A nanobody against a Nocardia YbaB/EbfC nucleoid-associated protein

The nanobody covers a largely hydrophobic surface where a beta strand and its flanking loops lie beside a long helix. The strand offers leucine side chains and backbone groups available for hydrogen bonding, and the helix adds aliphatic and aromatic residues. This surface belongs to the target, a nucleoid-associated protein of the YbaB/EbfC family from Nocardia. All structures and outcomes here are a model's predictions, plausible but not verified by measurement.

Target sequence: MNQAMDELEARANRTLNRLRDLADQMAEVRVRETSSDGAITVVVDGNGTLQDLTLSTAIAKLTPAEFERVLVGTAGRAAQRAFAERGDLVNAFNEELRE

Starting nanobody: DVQLVESGGGLVQAGGSLRLSCAASGFTGGITVYYWGRQAPGKGREWVSGIVGSNGNTAYASSVKGRFTISRDNAKNTLYLQMNNLKPEDTALYYCVKTDLYYAVERGQVDAISYWGQGTQVTVSS

The two are predicted to dock like this:
Amino acid sequence: MNQAMDELEARANRTLNRLRDLADQMAEVRVRETSSDGAITVVVDGNGTLQDLTLSTAIAKLTPAEFERVLVGTAGRAAQRAFAERGDLVNAFNEELRE
Amino acid sequence: DVQLVESGGGLVQAGGSLRLSCAASGFTGGITVYYWGRQAPGKGREWVSGIVGSNGNTAYASSVKGRFTISRDNAKNTLYLQMNNLKPEDTALYYCVKTDLYYAVERGQVDAISYWGQGTQVTVSS
């Protein structure tokens, strides 16, 4: 009785720790993308939320319309990669649950 | 609707200075880039100087680097361009732009919203 309850508690705690680890890993996802001309670098988190943006002197070679297109394109690629990394974390977690 | 209003343009002799201001609304929902562009008579628009709202990163066209300084006063929601050692080649309509970049979760894509000023004329005589 007490030994079975102790084992059940240990399994529950291990599962809680794995869930906490997954949450931490997802919160730590950061993807950096730089445009091909080097003008724009973007960092996004696992939800695709913009975290940082850096401009270089190469930006001056772009027209305003080109600037907007390169900015959106660079951020879009970063978001796609961030979702892929998040998906990989979820897949790895699910494999651990199969034990 | 958000409007950007530039001021501070005028006629100045070569070697002189001007300070442009751009009053902007204090809204934000993502990463914002503030920048100055210019358009000289008979020429296309060019990117002059920009500042990233979140971290203060700046960039300058090579033709103005060392002479122009971009800055932003968060308390006043105002963008500035200090222009020193002005040259006749700097003659142009100067305009400010505020570009907000955000991820539209419901559409699964990144979007941008840009707000444009109407411009202030800078004329540099020799």

Numbering runs sequentially along each chain, without an antibody scheme. At the start, binder I31 and V33 in CDR1 and V52, N55, N57 and A59 in CDR2 line the target from L50 to L55. Binder V33 and Y35 meet target F67, while L101, Y103, V110 and A112 in CDR3 follow the helix from E68 to F83. Framework residues R45, W47 and W116 complete the interface. Each trial mutates the incumbent, the best design so far, and is compared with it.

Trial 1 makes G53->A in CDR2, and predicted affinity stays about the same. Neither glycine nor alanine keeps a steady contact with the target, so the added methyl group seems to have nothing to act on. The starting design remains the incumbent.

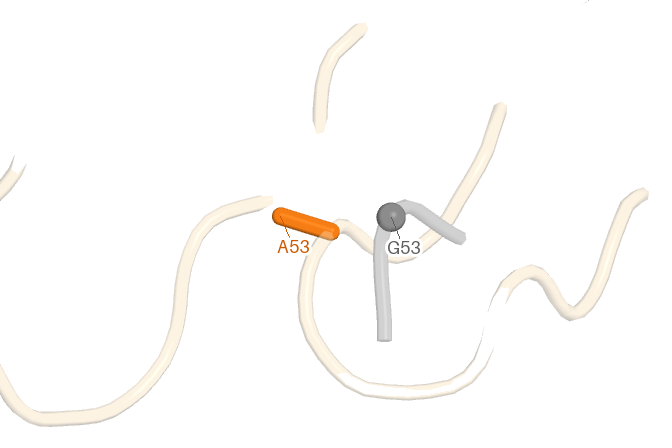
G53->A, with no target residue near enough to draw; close-ups show the old side chain in gray, the new one in orange and target residues in blue. These views use one predicted model apiece and draw its polar contacts as dashes; only those that persist from model to model count as bonds in the text.

Trial 2 combines N57->Q in CDR2 with T99->V, L101->V and Y102->W in CDR3. Predicted affinity increases, and all four are carried forward. Q57 keeps the hydrogen bond to the backbone of target L55 and the contact with T54, and the longer residue now also packs against L55. V99 grazes target F67 and L71 as threonine does, V101 retains leucine's contacts with L50 and L71, and W102 brushes L50 where tyrosine has no steady partner. Better coverage of nonpolar surface may explain the gain, but no single mutation can be credited.

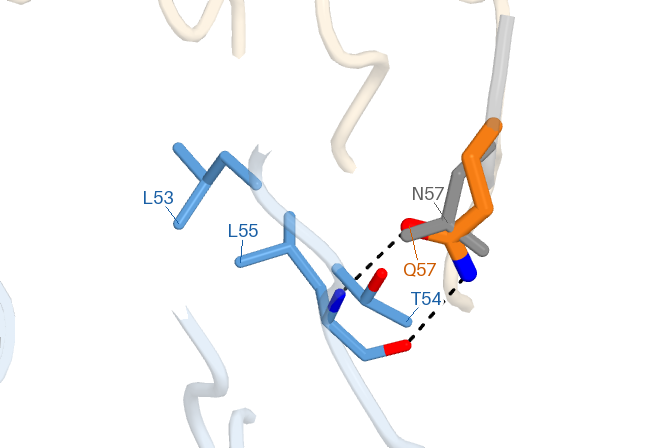
N57->Q beside target L53, T54 and L55.

Trial 3 pairs I31->N in CDR1 with Y103->G in CDR3, which is expected to hurt greatly. I31 rests against target L50, D52 and L53, whereas N31 meets T49 and hydrogen bonds to the backbone of G48 and L50. G103 keeps none of tyrosine's contacts with target G48, A79 and F83. The pose shifts: binder Y35 gains a hydrogen bond to target E68, but N55 and Q57 lose theirs to the strand backbone. The new polar contacts apparently cannot make up for these losses.

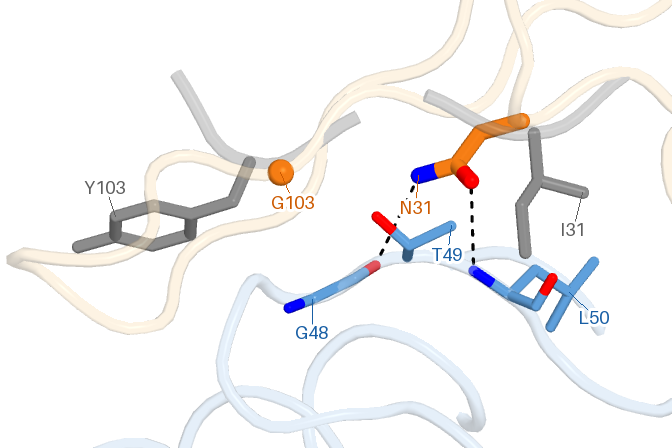
I31->N and Y103->G with target G48, T49 and L50, the old binder laid onto the new pose.

Trial 4 tests Y103->K alone, and predicted affinity decreases sharply. Lysine gives up the ring's contacts with target G48, A79 and F83 to lie against N47 and hydrogen bond to its backbone. Binder V110 also loses target V72, and W116 loses P64. This single change suggests that the nonpolar patch suits a broad ring much better than a flexible, charged chain.

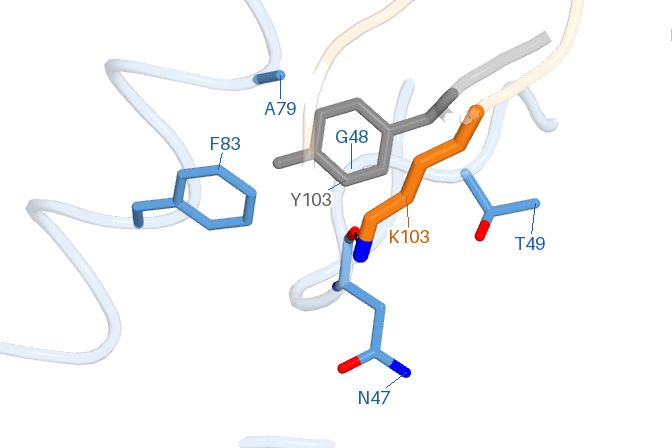
Y103->K among target N47, G48, T49, A79 and F83.

Trial 5 introduces Y35->D, V52->E, A59->S and Y103->F, spanning all three CDRs. The set is expected to hurt severely. The variant cannot be placed reliably, so its contacts are unknown. In the incumbent, Y35 covers target F67, V52 covers L53 and L55, and A59 touches L55. Carboxylates would plausibly be costly to bury there, and the effect of removing the Y103 hydroxyl cannot be separated from the rest.

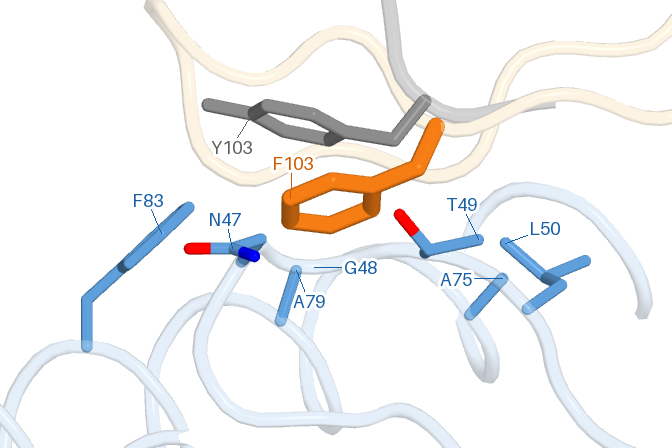
Y103->F near target G48, A79 and F83, the variant laid onto the earlier design's pose.

Trial 6 makes I31->Y, A59->M, A112->Y and S114->G, with a large decrease in predicted affinity. No dependable binding mode emerges. Bulkier side chains replace I31 and A59 on the target strand and A112 near target V72, while glycine removes the hydroxyl of S114, a hydrogen bond partner of target E68. Crowding and the loss of that bond are both possible causes.

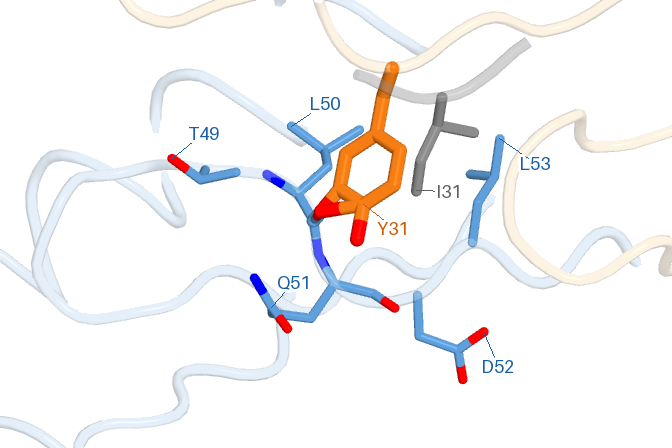
I31->Y beside target residues T49 through L53.

Trial 7 changes only V33->Y in CDR1, and this is expected to hurt badly. Valine sits between target L53 on the strand and F67 on the helix. With tyrosine, the model finds no convincing arrangement of the complex, probably because the space is too small for the ring.

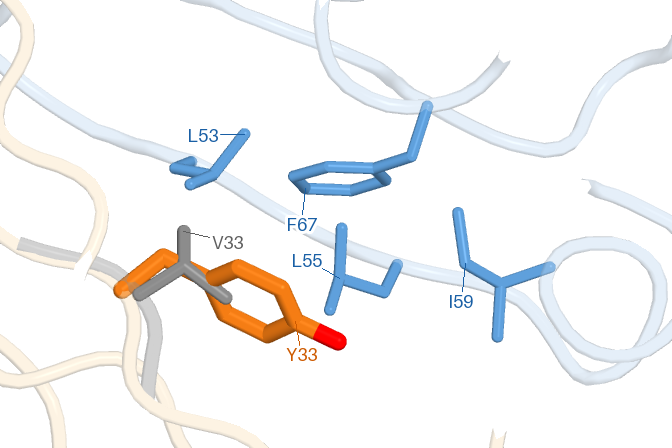
V33->Y with target L53, L55, I59 and F67.

In trial 8, with I31->R, N55->D, Y103->Q and S114->T, predicted affinity decreases steeply. The new pose is too uncertain to read, but the old contacts suggest reasons. Arginine brings charge to the target leucines under I31, and glutamine removes the ring beside target F83. N55 hydrogen bonds to target D52 and the L53 backbone, where aspartate would lack a side-chain donor and face a like charge. Whether T114 could keep the bond to target E68 is unknown.

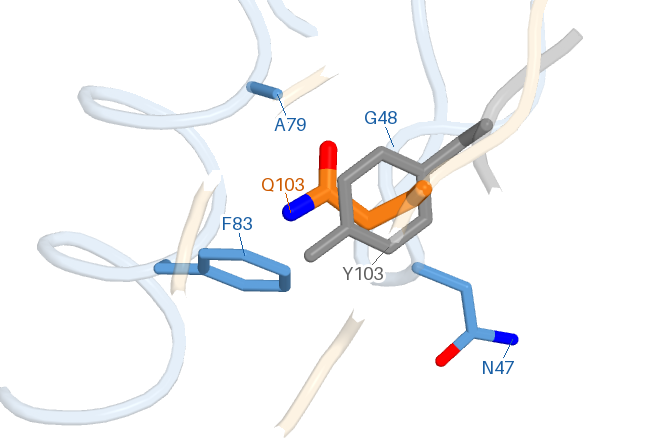
Y103->Q near target N47, G48, A79 and F83.

Trial 9 joins Q57->E in CDR2 to V99->Y in CDR3, a pair expected to hurt considerably. E57 only skims the strand, without glutamine's hydrogen bond to the target L55 backbone. Y99 goes beyond valine's light touch on the helix, packing against target E68 and L71 and bonding to the E68 backbone. However, binder V33, S114 and W116 lose their respective contacts with target L53, E68 and P64. The larger ring may make its contacts at its neighbors' expense.

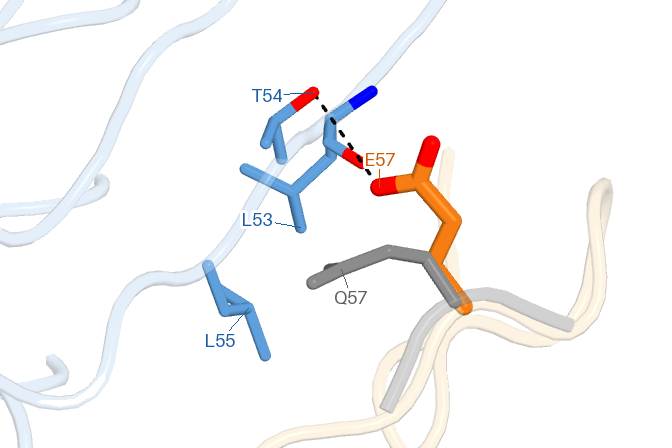
Q57->E alongside target L53, T54 and L55.

Trial 10 makes D111->E in CDR3. Predicted affinity increases, and the variant becomes the incumbent. Aspartate has no stable target contact, and glutamate, with the same charge and one more methylene, just reaches target V72. So light a contact does not really explain the gain.

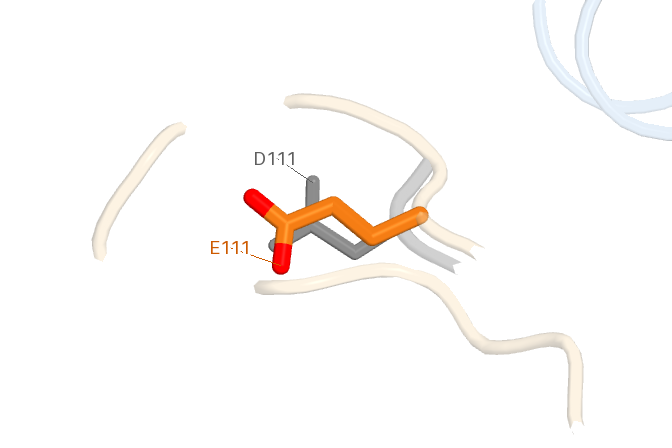
D111->E, with no target residue close enough to be drawn.

Trial 11 tries I31->L and Y35->I in CDR1, leaving predicted affinity essentially unchanged. L31 keeps target L50 and L53 but not D52, and I35 keeps F67 while adding P64. The framework picks up contacts along the helix, while binder Q57 loses target T54. Both positions seem to accept another hydrophobic side chain, at least in this pairing. Neither mutation is retained.

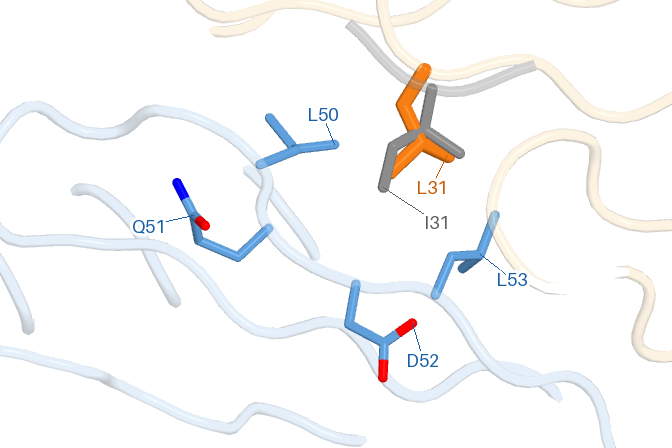
I31->L against target L50, Q51, D52 and L53.

Trial 12 brings N55->Y in CDR2 and the reversion W102->Y in CDR3, and predicted affinity decreases greatly. Y55 lies against target D52 and bonds to the Q51 backbone, in place of asparagine's hydrogen bonds to D52 and the L53 backbone. Y102 loses the faint contact with target L50, and neighboring Y103 comes away from G48 and A79. A compact amide may fit the strand better, though either mutation could be responsible.

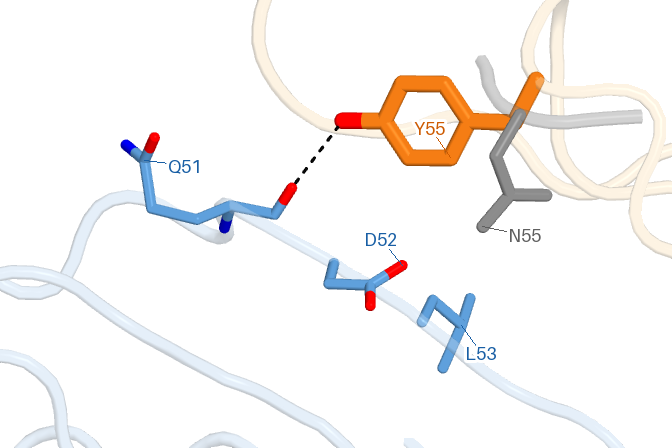
N55->Y next to target Q51, D52 and L53.

Trial 13 combines Y35->W, N55->I, Q57->N and Y103->M, which together are expected to hurt heavily. The model cannot settle the variant on the target. Isoleucine cannot form the side-chain hydrogen bonds of N55, methionine removes the ring at target A79 and F83, and tryptophan adds bulk over F67. N57 already bonds to the strand in the starting design, making it a less likely cause.

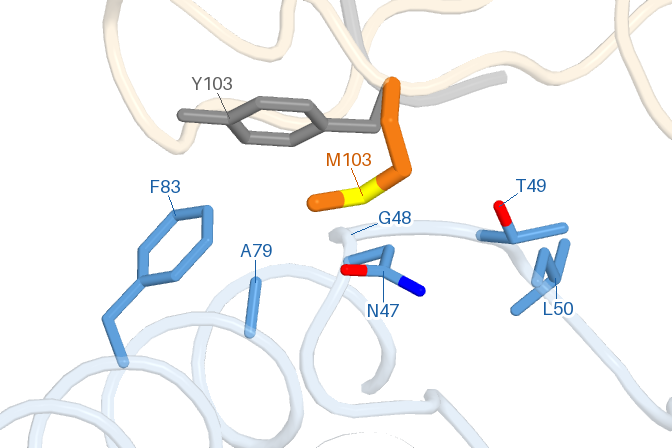
Y103->M near target N47 through L50, A79 and F83.

Trial 14 makes V52->S in CDR2 and V110->A in CDR3, and predicted affinity holds roughly level. Serine trades valine's packing against target L53 and L55 for a hydrogen bond to the L53 backbone, and binder S54 gains bonds to target D52 and L53. A110 still touches target V72 and A75 but no longer G76. The added hydrogen bonds may offset the lost packing. The incumbent stays.

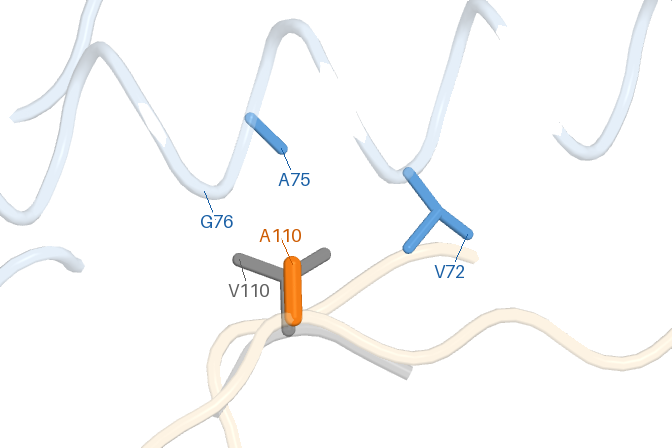
V110->A facing target V72, A75 and G76.

Trial 15, with Y35->K in CDR1 and V110->L in CDR3, gives a large decrease in predicted affinity. There is no trustworthy pose to inspect. Lysine would put a charge where tyrosine covers target F67, and leucine would need more room than valine against V72, A75 and G76. Either could disrupt the fit.

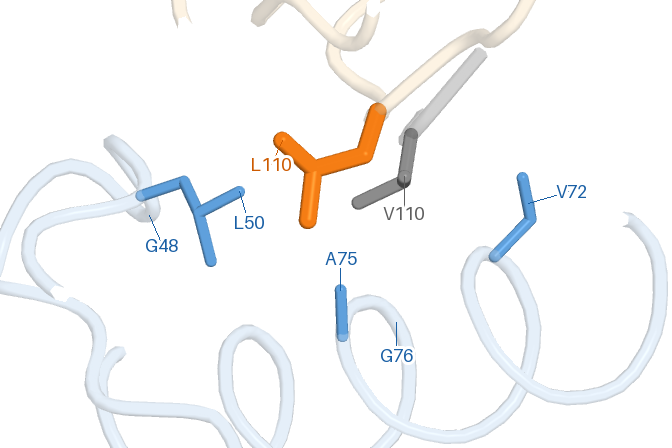
V110->L with target G48, L50, V72, A75 and G76.

Trial 16 introduces V105->K and A112->L in CDR3. The pair is expected to help, and both enter the incumbent. A112 contacts only target E68, whereas leucine extends across E68, L71 and V72. K105 brushes target N47 and T49, where valine has no lasting contact, and binder V110 loses target G76. Wider hydrophobic coverage of the helix is a plausible explanation, although neither mutation is tested alone.

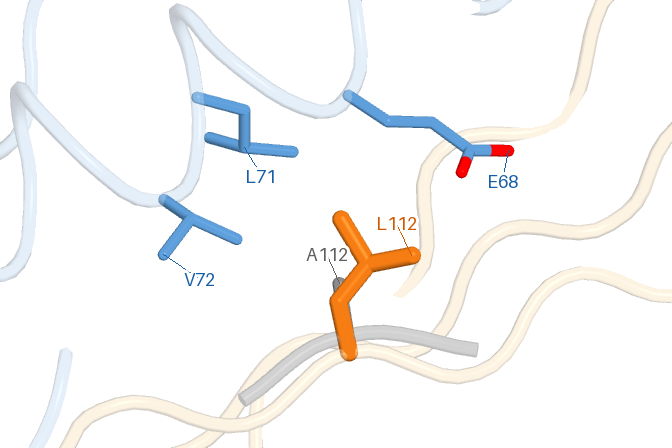
A112->L beside target E68, L71 and V72.

Trial 17 pairs A59->M in CDR2 with V110->L in CDR3, and predicted affinity decreases sharply. Methionine keeps alanine's contact with target L55 and reaches on to S56 and T57. L110 sits on target A75 and G76 instead of V72 and A75, and binder Y103 loses target A79. The extra bulk may disturb how CDR3 is seated, but the two effects cannot be separated.

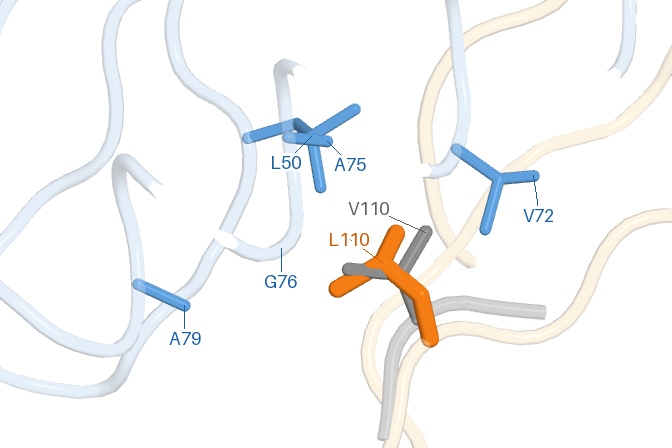
V110->L among target L50, V72, A75, G76 and A79.

Trial 18 makes I31->R, V52->S, Y103->F and L112->M, a set expected to hurt severely. The variant's placement is unresolved. The mutations alter residues that hold the target strand (I31 and V52), the patch around F83 (Y103) and the helix at E68, L71 and V72 (L112). Arginine beside the target leucines is a suspect, as in trial 8, but is never isolated.

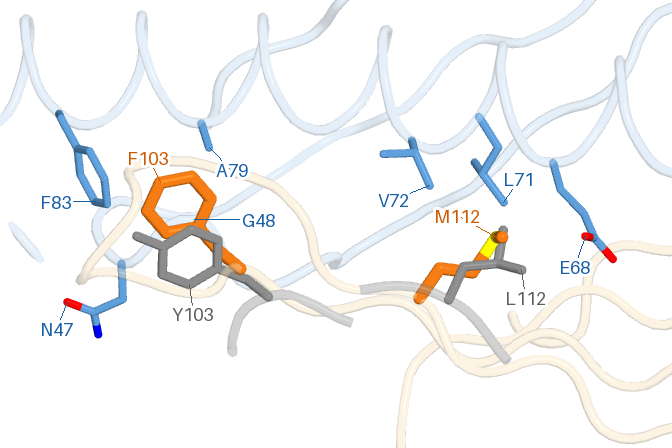
Y103->F and L112->M with target G48, E68, L71, V72, A79 and F83.

The best design overall comes from trial 16 and carries N57->Q, T99->V, L101->V, Y102->W, V105->K, D111->E and A112->L. Its predicted affinity is far higher than that of the starting nanobody, and its interface is modelled with confidence.

Final sequence: DVQLVESGGGLVQAGGSLRLSCAASGFTGGITVYYWGRQAPGKGREWVSGIVGSNGQTAYASSVKGRFTISRDNAKNTLYLQMNNLKPEDTALYYCVKVDVWYAKERGQVELISYWGQGTQVTVSS

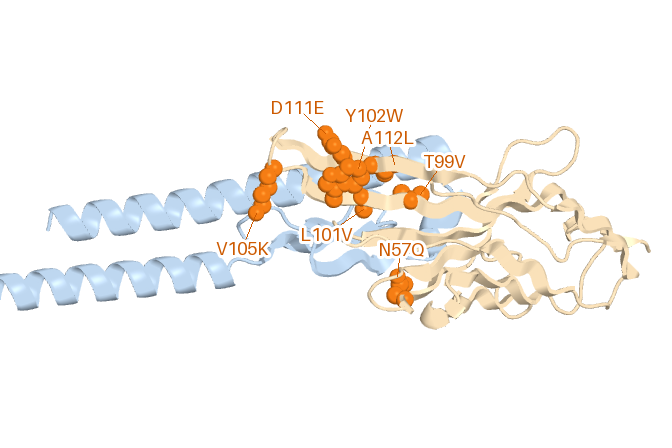
The whole final complex, with the target in pale blue, the binder in pale orange and side chains that differ from the start as orange spheres.

Against this target, the predictions favor closely fitted hydrophobic side chains bordered by hydrogen bonds to the strand. In CDR1, that means isoleucine or leucine at 31, a compact valine at 33, and tyrosine or isoleucine at 35 over target F67. In CDR2, the neutral amides N55 and Q57 bond to the strand while V52 and A59 cover its leucines, with serine tolerated at 52 alongside A110. In CDR3, they favor Y103 against target G48, A79 and F83, valines at 99 and 101, a small residue at 110, leucine at 112 and S114 bonded to target E68. E111 is also favored, for unclear reasons. Framework R45, W47 and W116 cover the target between L55 and P64 but are never varied.

The clearest things to avoid are tyrosine at binder position 33 and lysine at 103, each strongly disfavored alone. Combined mutations also argue, less directly, against charge at 31, 35 or 52, losing the amides at 55 and 57, and extra bulk at 59, 99 or 110. New contacts are generally not expected to help when they displace established ones across the strand and helix.